The target is a hemerythrin domain-containing protein from Eubacteriales, possibly a single domain of a larger chain. The site is a helical surface that mixes charged and hydrophobic side chains, and the binder is a nanobody. All structures and outcomes here come from computation, not measurement.

Target sequence: MINLEQLKKQHASIEEELDIILSLTFKEEYIDLLGDITLHINKLAGLLNIHLLSEDDFMYPALRDSKDTEIKNMASSYSDEMGGLVTEFTEYKNRFNTRNKVLAAEAEFRPMTKIVLGKIKSRMDKENKNLYRLIAEKNL

Starting nanobody: QVQLVESGGGLVQPRGSLRLSCAASGFTRSIAFISWYRQAPGKEREMVSTIFRSDGTTNYSDSVKGRFTISRDNAKNTVYLHMNSLKPEDTAVYYCNASSPGGNPWGQGTQVTVSS

Folding the sequences together gives this model.
């Protein structure tokens, strides 16, 4: 049985960090907040890593073993998409996870933050609405 | 492990158009995004545009929005910068840069000169 309650709690924690980072980054005086912003970027990285391990170690193996074709196809598609997002977030974090790094690429920071974090948020919404719902309906 | 080669620069008249190419080779599947930068004499290098490999999302600096378009051809592992309505202040060496786990390589650059 897949532990959807735990996965959804992990999504909620990740979404909280996404919202904090976006809120602080788009304030007019965000330069003064870069210490807080980069701290939260590093926290988000840790939360994402834990969540992805939970999905890779438990959820996706169970879905690939299902006899239900709809579940198997969705799991394959979601797994492929996640690999690309992980790579993009990792490069984003490495570029912007300290105050000095952000200052060295100031014009890029806010647009890149909106794009990369927006993709993560959209992916979690897609998991909640489609994949997690279907897992619950089929008692997986 | 990723190598980038820019081409397509040259001399162009104001309000003219030019297309730059950034050809990638090596482990190109590891690239997260490719960006164009430019550096005018005596100025710091500045970002011009970025394209993400996963879904083709694009981003532009305010100075080029509406005039420049970034695009990709995945079959050729090439990213293009289509520059329209060129101005003398667009004169610079244009570089492409890849962001990947193996490193963030730069190309050697291609000169764009917009005559006054």
């Amino acid at each position: 049985m897949i532990n959807l309650e735990q996965l959804k709690k992990q999504h909620a924690s990740i979404e909280e960090e996404l919202d904090i980072i976006l809120s602080l980054t788009f304030k007019e005086e965000y330069i003064d907040l870069l210490g807080d912003i980069t701290l939260h970027i590093n926290k988000l990285a840790g939360l994402l890593n834990i969540h992805l391990l939970s999905e890779d170690d438990f959820m996706y193996p169970a879905l690939r073993d299902s006899k239900d074709t709809e579940i198997k196809n969705m799991a394959s598609s979601y797994s492929d998409e996640m690999g690309g997002l992980v790579t993009e977030f990792t490069e984003y974090k490495n570029r912007f996870n300290t105050r000095n790094k952000v200052l060295a690429a100031e014009a890029e920071f806010r647009p890149m933050t909106k794009i990369v974090l927006g993709k993560i948020k959209s992916r979690m919404d897609k998991e909640n609405k489609n994949l997690y719902r279907l897992i619950a309906e089929k008692n997986l | 492990q990723v190598q980038l080669v820019e081409s397509g620069g040259g001399l162009v008249q104001p309000r003219g158009s030019l297309r730059l190419s950034c050809a990638a080779s090596g482990f190109t599947r590891s690239i997260a995004f490719i960006s164009w930068y430019r550096q005018a004499p005596g100025k710091e290098r500045e970002m011009v545009s970025t394209i993400f490999r996963s879904d083709g999302t694009t981003n532009y600096s305010d100075s080029v929005k509406g005039r420049f378009t970034i695009s990709r051809d995945n079959a050729k592992n090439t990213v293009y910068l289509h520059m329209n309505s060129l101005k003398p202040e667009d004169t610079a060496v244009y570089y492409c840069n890849a962001s990947s786990p193996g490193g963030n390589p730069w190309g050697q650059g291609t000169q764009v000169t917009v005559s006054s």

Numbering is sequential along each chain, with no antibody scheme. At the start, binder Phe33 in CDR1 lies against target Glu91, Arg95 and Met112, while Phe52 in CDR2 covers target Glu88, Met112, Ile115 and Val116. Every substitution is in the binder, and each variant is built on and compared with the baseline, the best design so far.

What does T57Q+S99F do to the starting design?

Result: It ranks far worse, and no reliable binding mode emerges. Thr57 in CDR2 rests against target Ile115, and Ser99 in CDR3 meets target Glu91 and hydrogen-bonds to Arg95. Both replacements are larger and phenylalanine has no hydroxyl, but their effects cannot be separated.

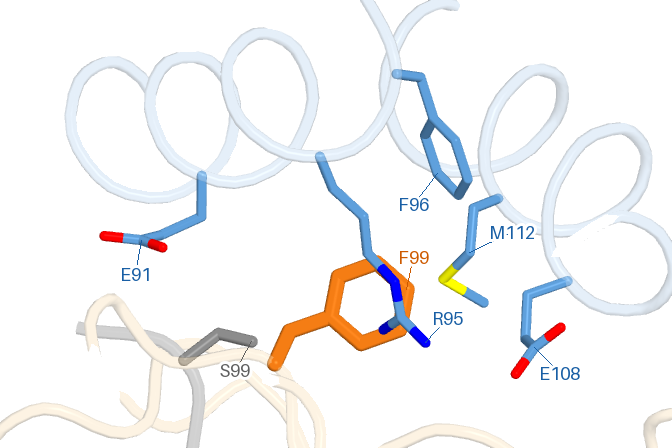
S99F near target Glu91, Arg95 and Met112, with the old side chain gray, the new one orange and target residues blue. In every panel, a dashed line is a polar contact in that particular model; the text follows the consensus of the predictions, so the two can differ.

How does F33D+F52W+S54Y fare?

Result: It is predicted to be very damaging, leaving the complex uncertain. Aspartate replaces a ring beside target Met112 with a charge close to Glu91. In CDR2, tryptophan enlarges the group covering Ile115 and Val116, and tyrosine replaces a serine hydrogen-bonded to Glu88. Any of these could be responsible.

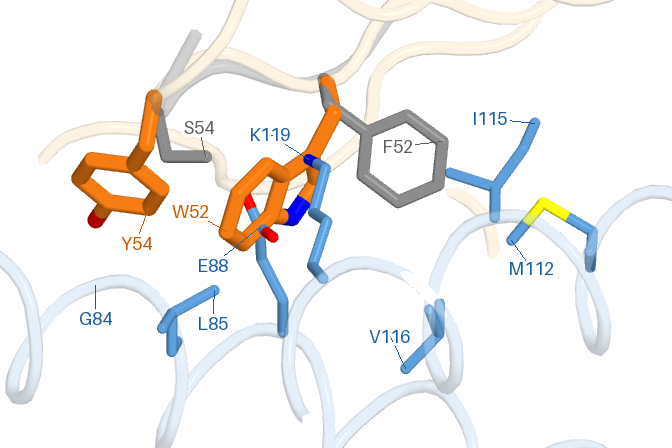
F52W+S54Y laid onto the baseline pose, near target Glu88, Ile115 and Val116.

What about F52S+S99F+S100G?

Result: This variant is predicted to bind more tightly and becomes the baseline. The binder shifts on the target. Phe99 nestles among target Glu91, Tyr92, Arg95, Phe96 and Met112, where aromatic and long side chains suit a ring. Ser52 hydrogen-bonds to target Glu88 and Lys119, while binder Phe33 leaves Glu91 and takes over Phe52's contacts with Glu88, Ile115 and Val116. Binder Ala32 loses its hold on Thr87 and Glu91, and position 100 only grazes Glu91, before and after. Since S99F also appears in the first variant, its value may depend on the accompanying changes.

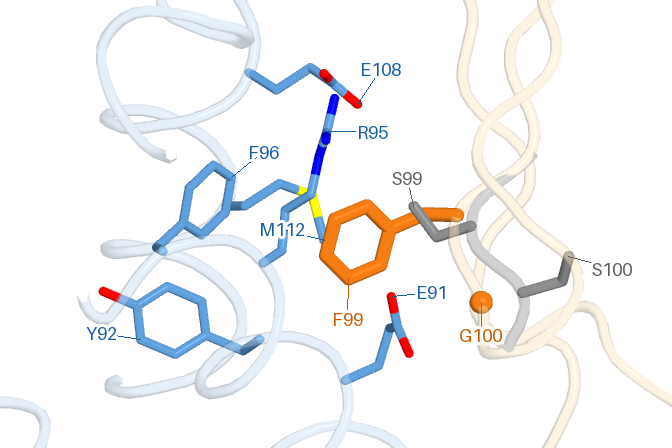
S99F+S100G with the old binder laid onto the new pose, near target Tyr92, Arg95 and Phe96.

How does this baseline respond to S52P+N97L?

Result: The pair is expected to hurt badly, and the binder has no dependable placement. Proline cannot reproduce Ser52's hydrogen bonds to target Glu88 and Lys119, and it may distort CDR2. Leucine also puts a nonpolar group in CDR3 where Asn97 brushes the charged target Glu108.

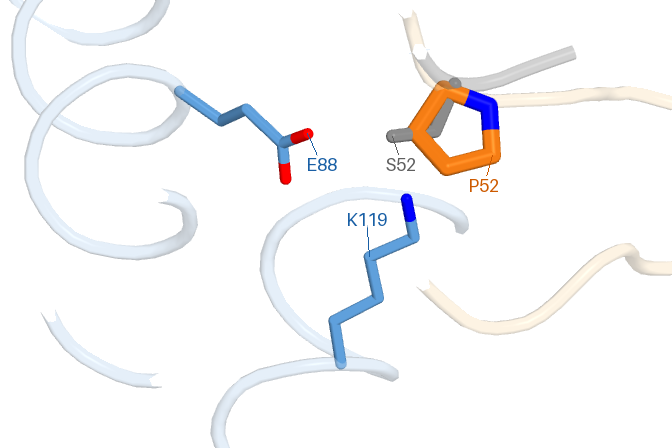
S52P beside target Glu88 and Lys119.

Where does D55A+F99I+P101N rank?

Result: Far worse, with no trustworthy complex. Alanine relieves Asp55's closeness to the like charge of target Glu88, but sacrifices its salt bridge with Lys119. Isoleucine swaps the flat Phe99 ring for a branched chain, while Pro101 has little contact to lose. The salt bridge and the ring are both plausible losses.

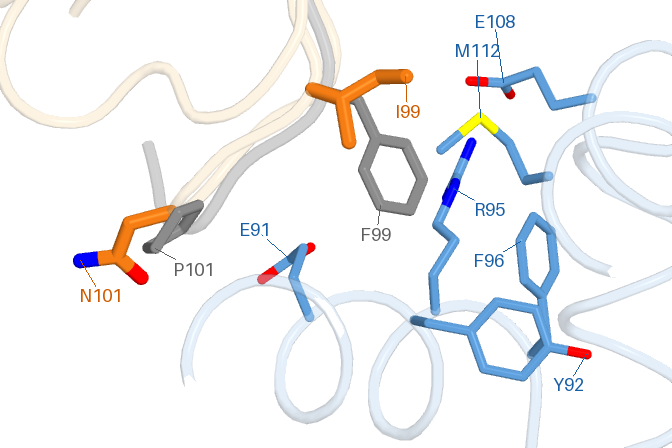
F99I+P101N laid onto the baseline pose, near target Glu91, Tyr92 and Phe96.

What follows from S52D+D55Y+P101S?

Result: The set is predicted to be very harmful, and the binding mode is unresolved. Asp52 would put a negative charge where serine hydrogen-bonds to target Glu88, and Tyr55 cannot form the salt bridge with Lys119. These seem likelier causes than replacing Pro101, which only skims Glu91.

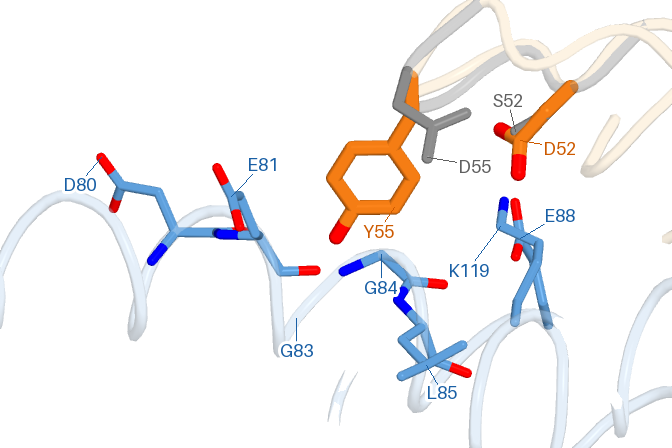
S52D+D55Y laid onto the baseline pose, near target Gly84, Glu88 and Lys119.

And D55S+F99M?

Result: This variant ranks far worse and cannot be placed with confidence. Serine is polar but lacks the charge that pairs with target Lys119, and methionine is hydrophobic but lacks a ring to set against Tyr92 and Phe96. Again, the two losses cannot be disentangled.

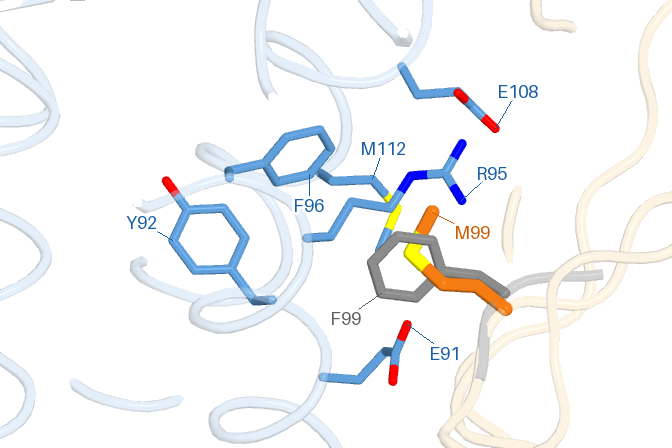
F99M among target Tyr92, Arg95, Phe96 and Met112.

What is the effect of A32S+R53L?

Result: The pair is expected to help, and it is carried into the baseline. Ala32 in CDR1 grazes target Glu88, and serine adds only a faint touch on Thr87. Position 53 in CDR2 has no consistent target contact as either arginine or leucine. The contacts do not explain this gain.

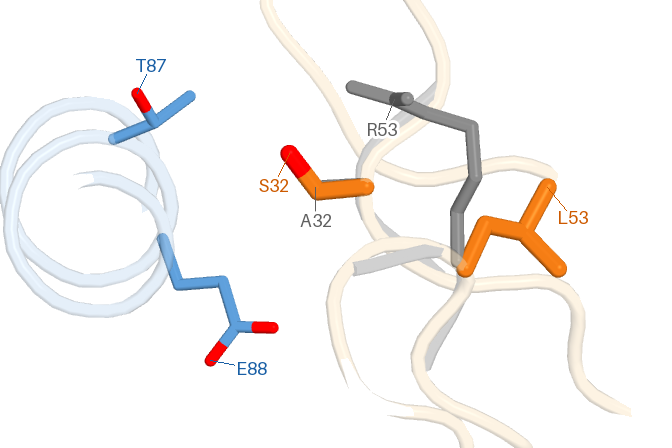
A32S+R53L with target Thr87 and Glu88.

What happens with F33K+F99T?

Result: It is predicted to be severely damaging, with no credible arrangement of the two proteins. Both interface rings go at once. Lysine might pair with target Glu88, but is a poor partner for hydrophobic Met112, Ile115 and Val116. Threonine is probably too short to fill Phe99's place.

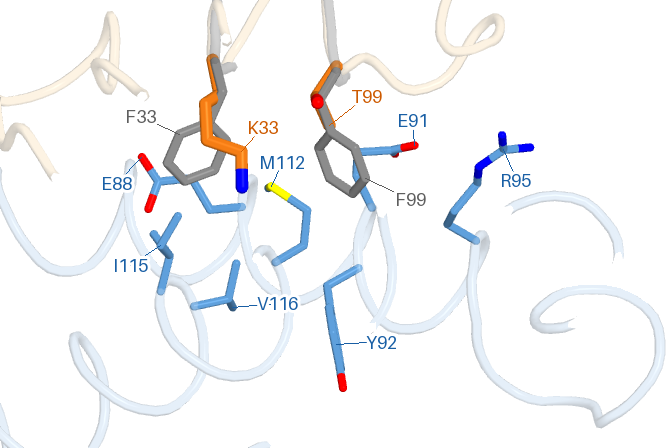
F33K+F99T laid onto the baseline pose, near target Tyr92, Met112, Ile115 and Val116.

How does F99L+G100L compare?

Result: It is predicted to be tolerated, ranking about level, so the baseline stays. Leu99 keeps target Tyr92, Arg95 and Phe96 but gives up Glu91 and Met112. Leu100 makes a backbone hydrogen bond to Arg95, and binder Ser32 gains contact with Glu88 and hydrogen bonds to Glu91. Meanwhile binder Pro101 lets go of Glu91, and Asn104 of Arg95. Gains may balance losses, and in this setting position 99 need not be aromatic.

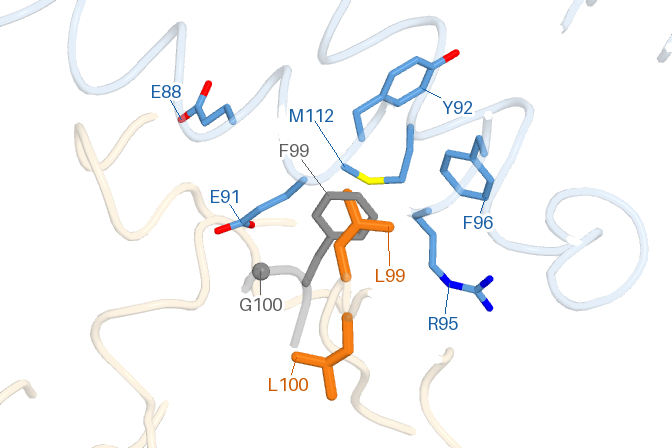
F99L+G100L near target Tyr92, Arg95 and Phe96.

What does G100S+G102R bring?

Result: It is predicted to bind much more weakly. Position 100 still only brushes target Glu91, position 102 has no lasting contact either way, and binder Ser32 even gains a hydrogen bond to Glu91. The contacts do not account for the drop, though CDR3 may rely on glycine's backbone freedom.

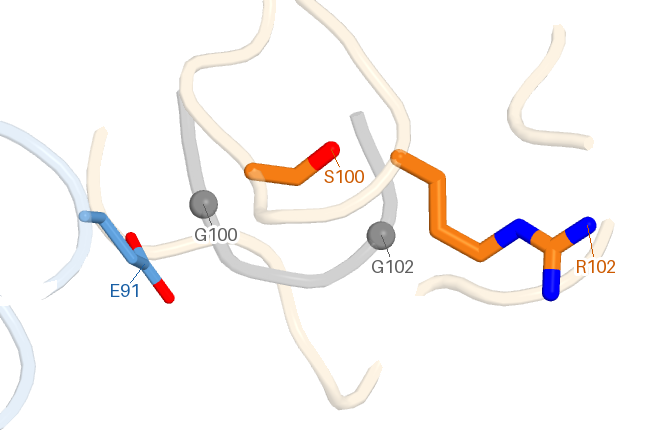
G100S+G102R with target Glu91.

What do we get from S32T+P101S?

Result: This pair is predicted to be advantageous and gives a new baseline. Threonine keeps the hydroxyl and adds a methyl group, and light touches on target Thr87 and Glu88 become close packing. Ser101 gives up proline's contact with Glu91. Elsewhere, binder Ser54 settles against Gly84, while Thr50 draws back from Ile115 and Asn104 loses its hydrogen bond to Arg95. The snugger CDR1 is a plausible cause, though neither substitution is tested alone.

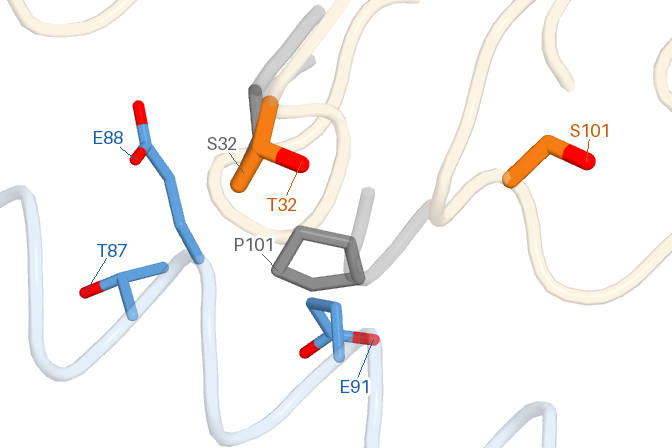
S32T+P101S near target Thr87, Glu88 and Glu91.

How does F33K+F99L turn out?

Result: It is expected to hurt greatly, and no convincing complex forms. Because Leu99 was tolerated earlier, suspicion falls on the charge that replaces Phe33 against target Met112, Ile115 and Val116. That remains an inference, since the earlier variant also carried Leu100 and came from a different baseline.

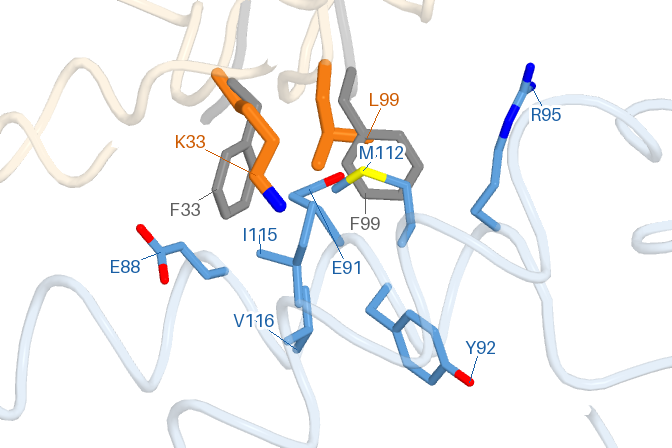
F33K+F99L laid onto the baseline pose, near target Tyr92, Met112, Ile115 and Val116.

What about S54G+N97Q?

Result: The variant ranks far worse, with its position on the target in doubt. Glycine removes the serine side chain from a spot that meets target Gly84 and hydrogen-bonds to Glu88. Asn97 now hydrogen-bonds to target Glu108, and the longer glutamine may misplace that amide. Either change could matter.

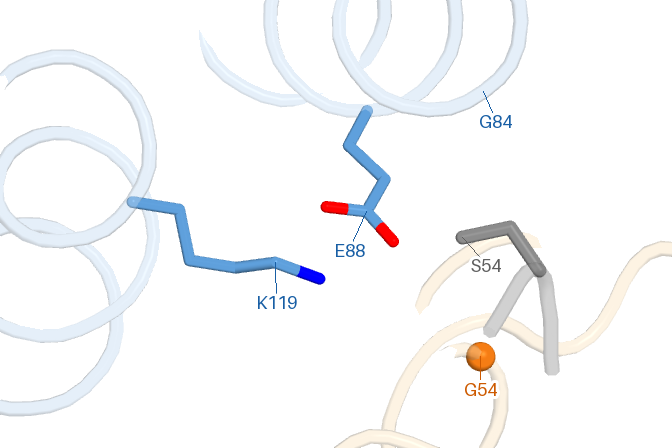
S54G near target Gly84, Glu88 and Lys119.

What comes of T50H+P105R?

Result: It is predicted to bind more weakly, so it is not kept. In CDR2, His50 presses against target Met112 and Ile115, where threonine hardly reaches Ile115. However, binder Phe33 loses Ile115 and Val116, and Thr32 loses Thr87. In CDR3, Arg105 drops proline's faint contacts with Arg95 and Glu108. Histidine may be crowding a better hydrophobic partner off the patch.

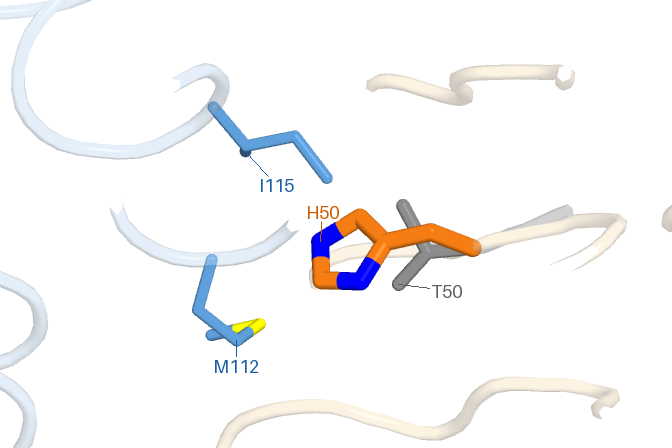
T50H beside target Met112 and Ile115.

The best design overall is the baseline reached with S32T+P101S. It carries A32T+F52S+R53L+S99F+S100G+P101S relative to the start, ranks far better than that design, and has a confidently predicted interface.

Final nanobody: QVQLVESGGGLVQPRGSLRLSCAASGFTRSITFISWYRQAPGKEREMVSTISLSDGTTNYSDSVKGRFTISRDNAKNTVYLHMNSLKPEDTAVYYCNAFGSGGNPWGQGTQVTVSS

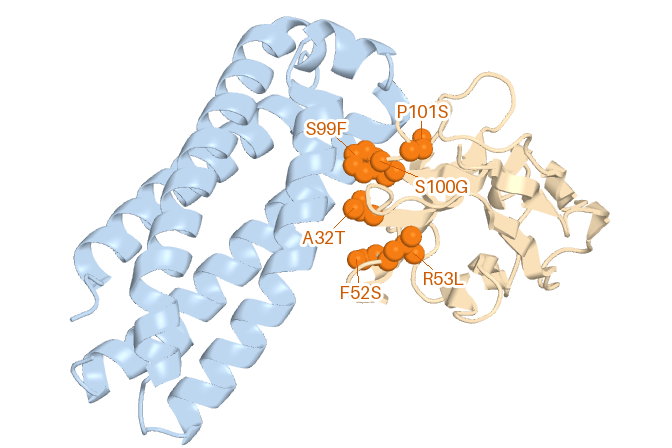
The final complex, with the target pale blue, the binder pale orange and side chains that differ from the start as orange spheres.

So what does this target want from a binder? The predictions favor two hydrophobic anchors. Binder Phe33 covers target Met112, Ile115 and Val116, and Phe99 sits among Glu91, Tyr92, Arg95, Phe96 and Met112. Leucine can stand in at 99 when accompanied by Leu100.

Around these anchors, they favor compact polar side chains. Binder Ser52 and Ser54 hydrogen-bond to target Glu88, Thr32 fits against Thr87 and Glu88, Asn97 hydrogen-bonds to Glu108, and Asp55 supplies a negative charge for Lys119. The binder's framework adds Met47 against target Pro111, Met112 and Ile115, and Tyr37 and Trp106 against Glu108.

The predictions disfavor variants that put a charge at 33, remove the charge at 55, replace the serines at 52 or 54, add bulk at 50, or replace Gly100 and Gly102 together. Because every variant combines substitutions, these preferences are inferred from combinations, and whether any of the designs really binds is unknown.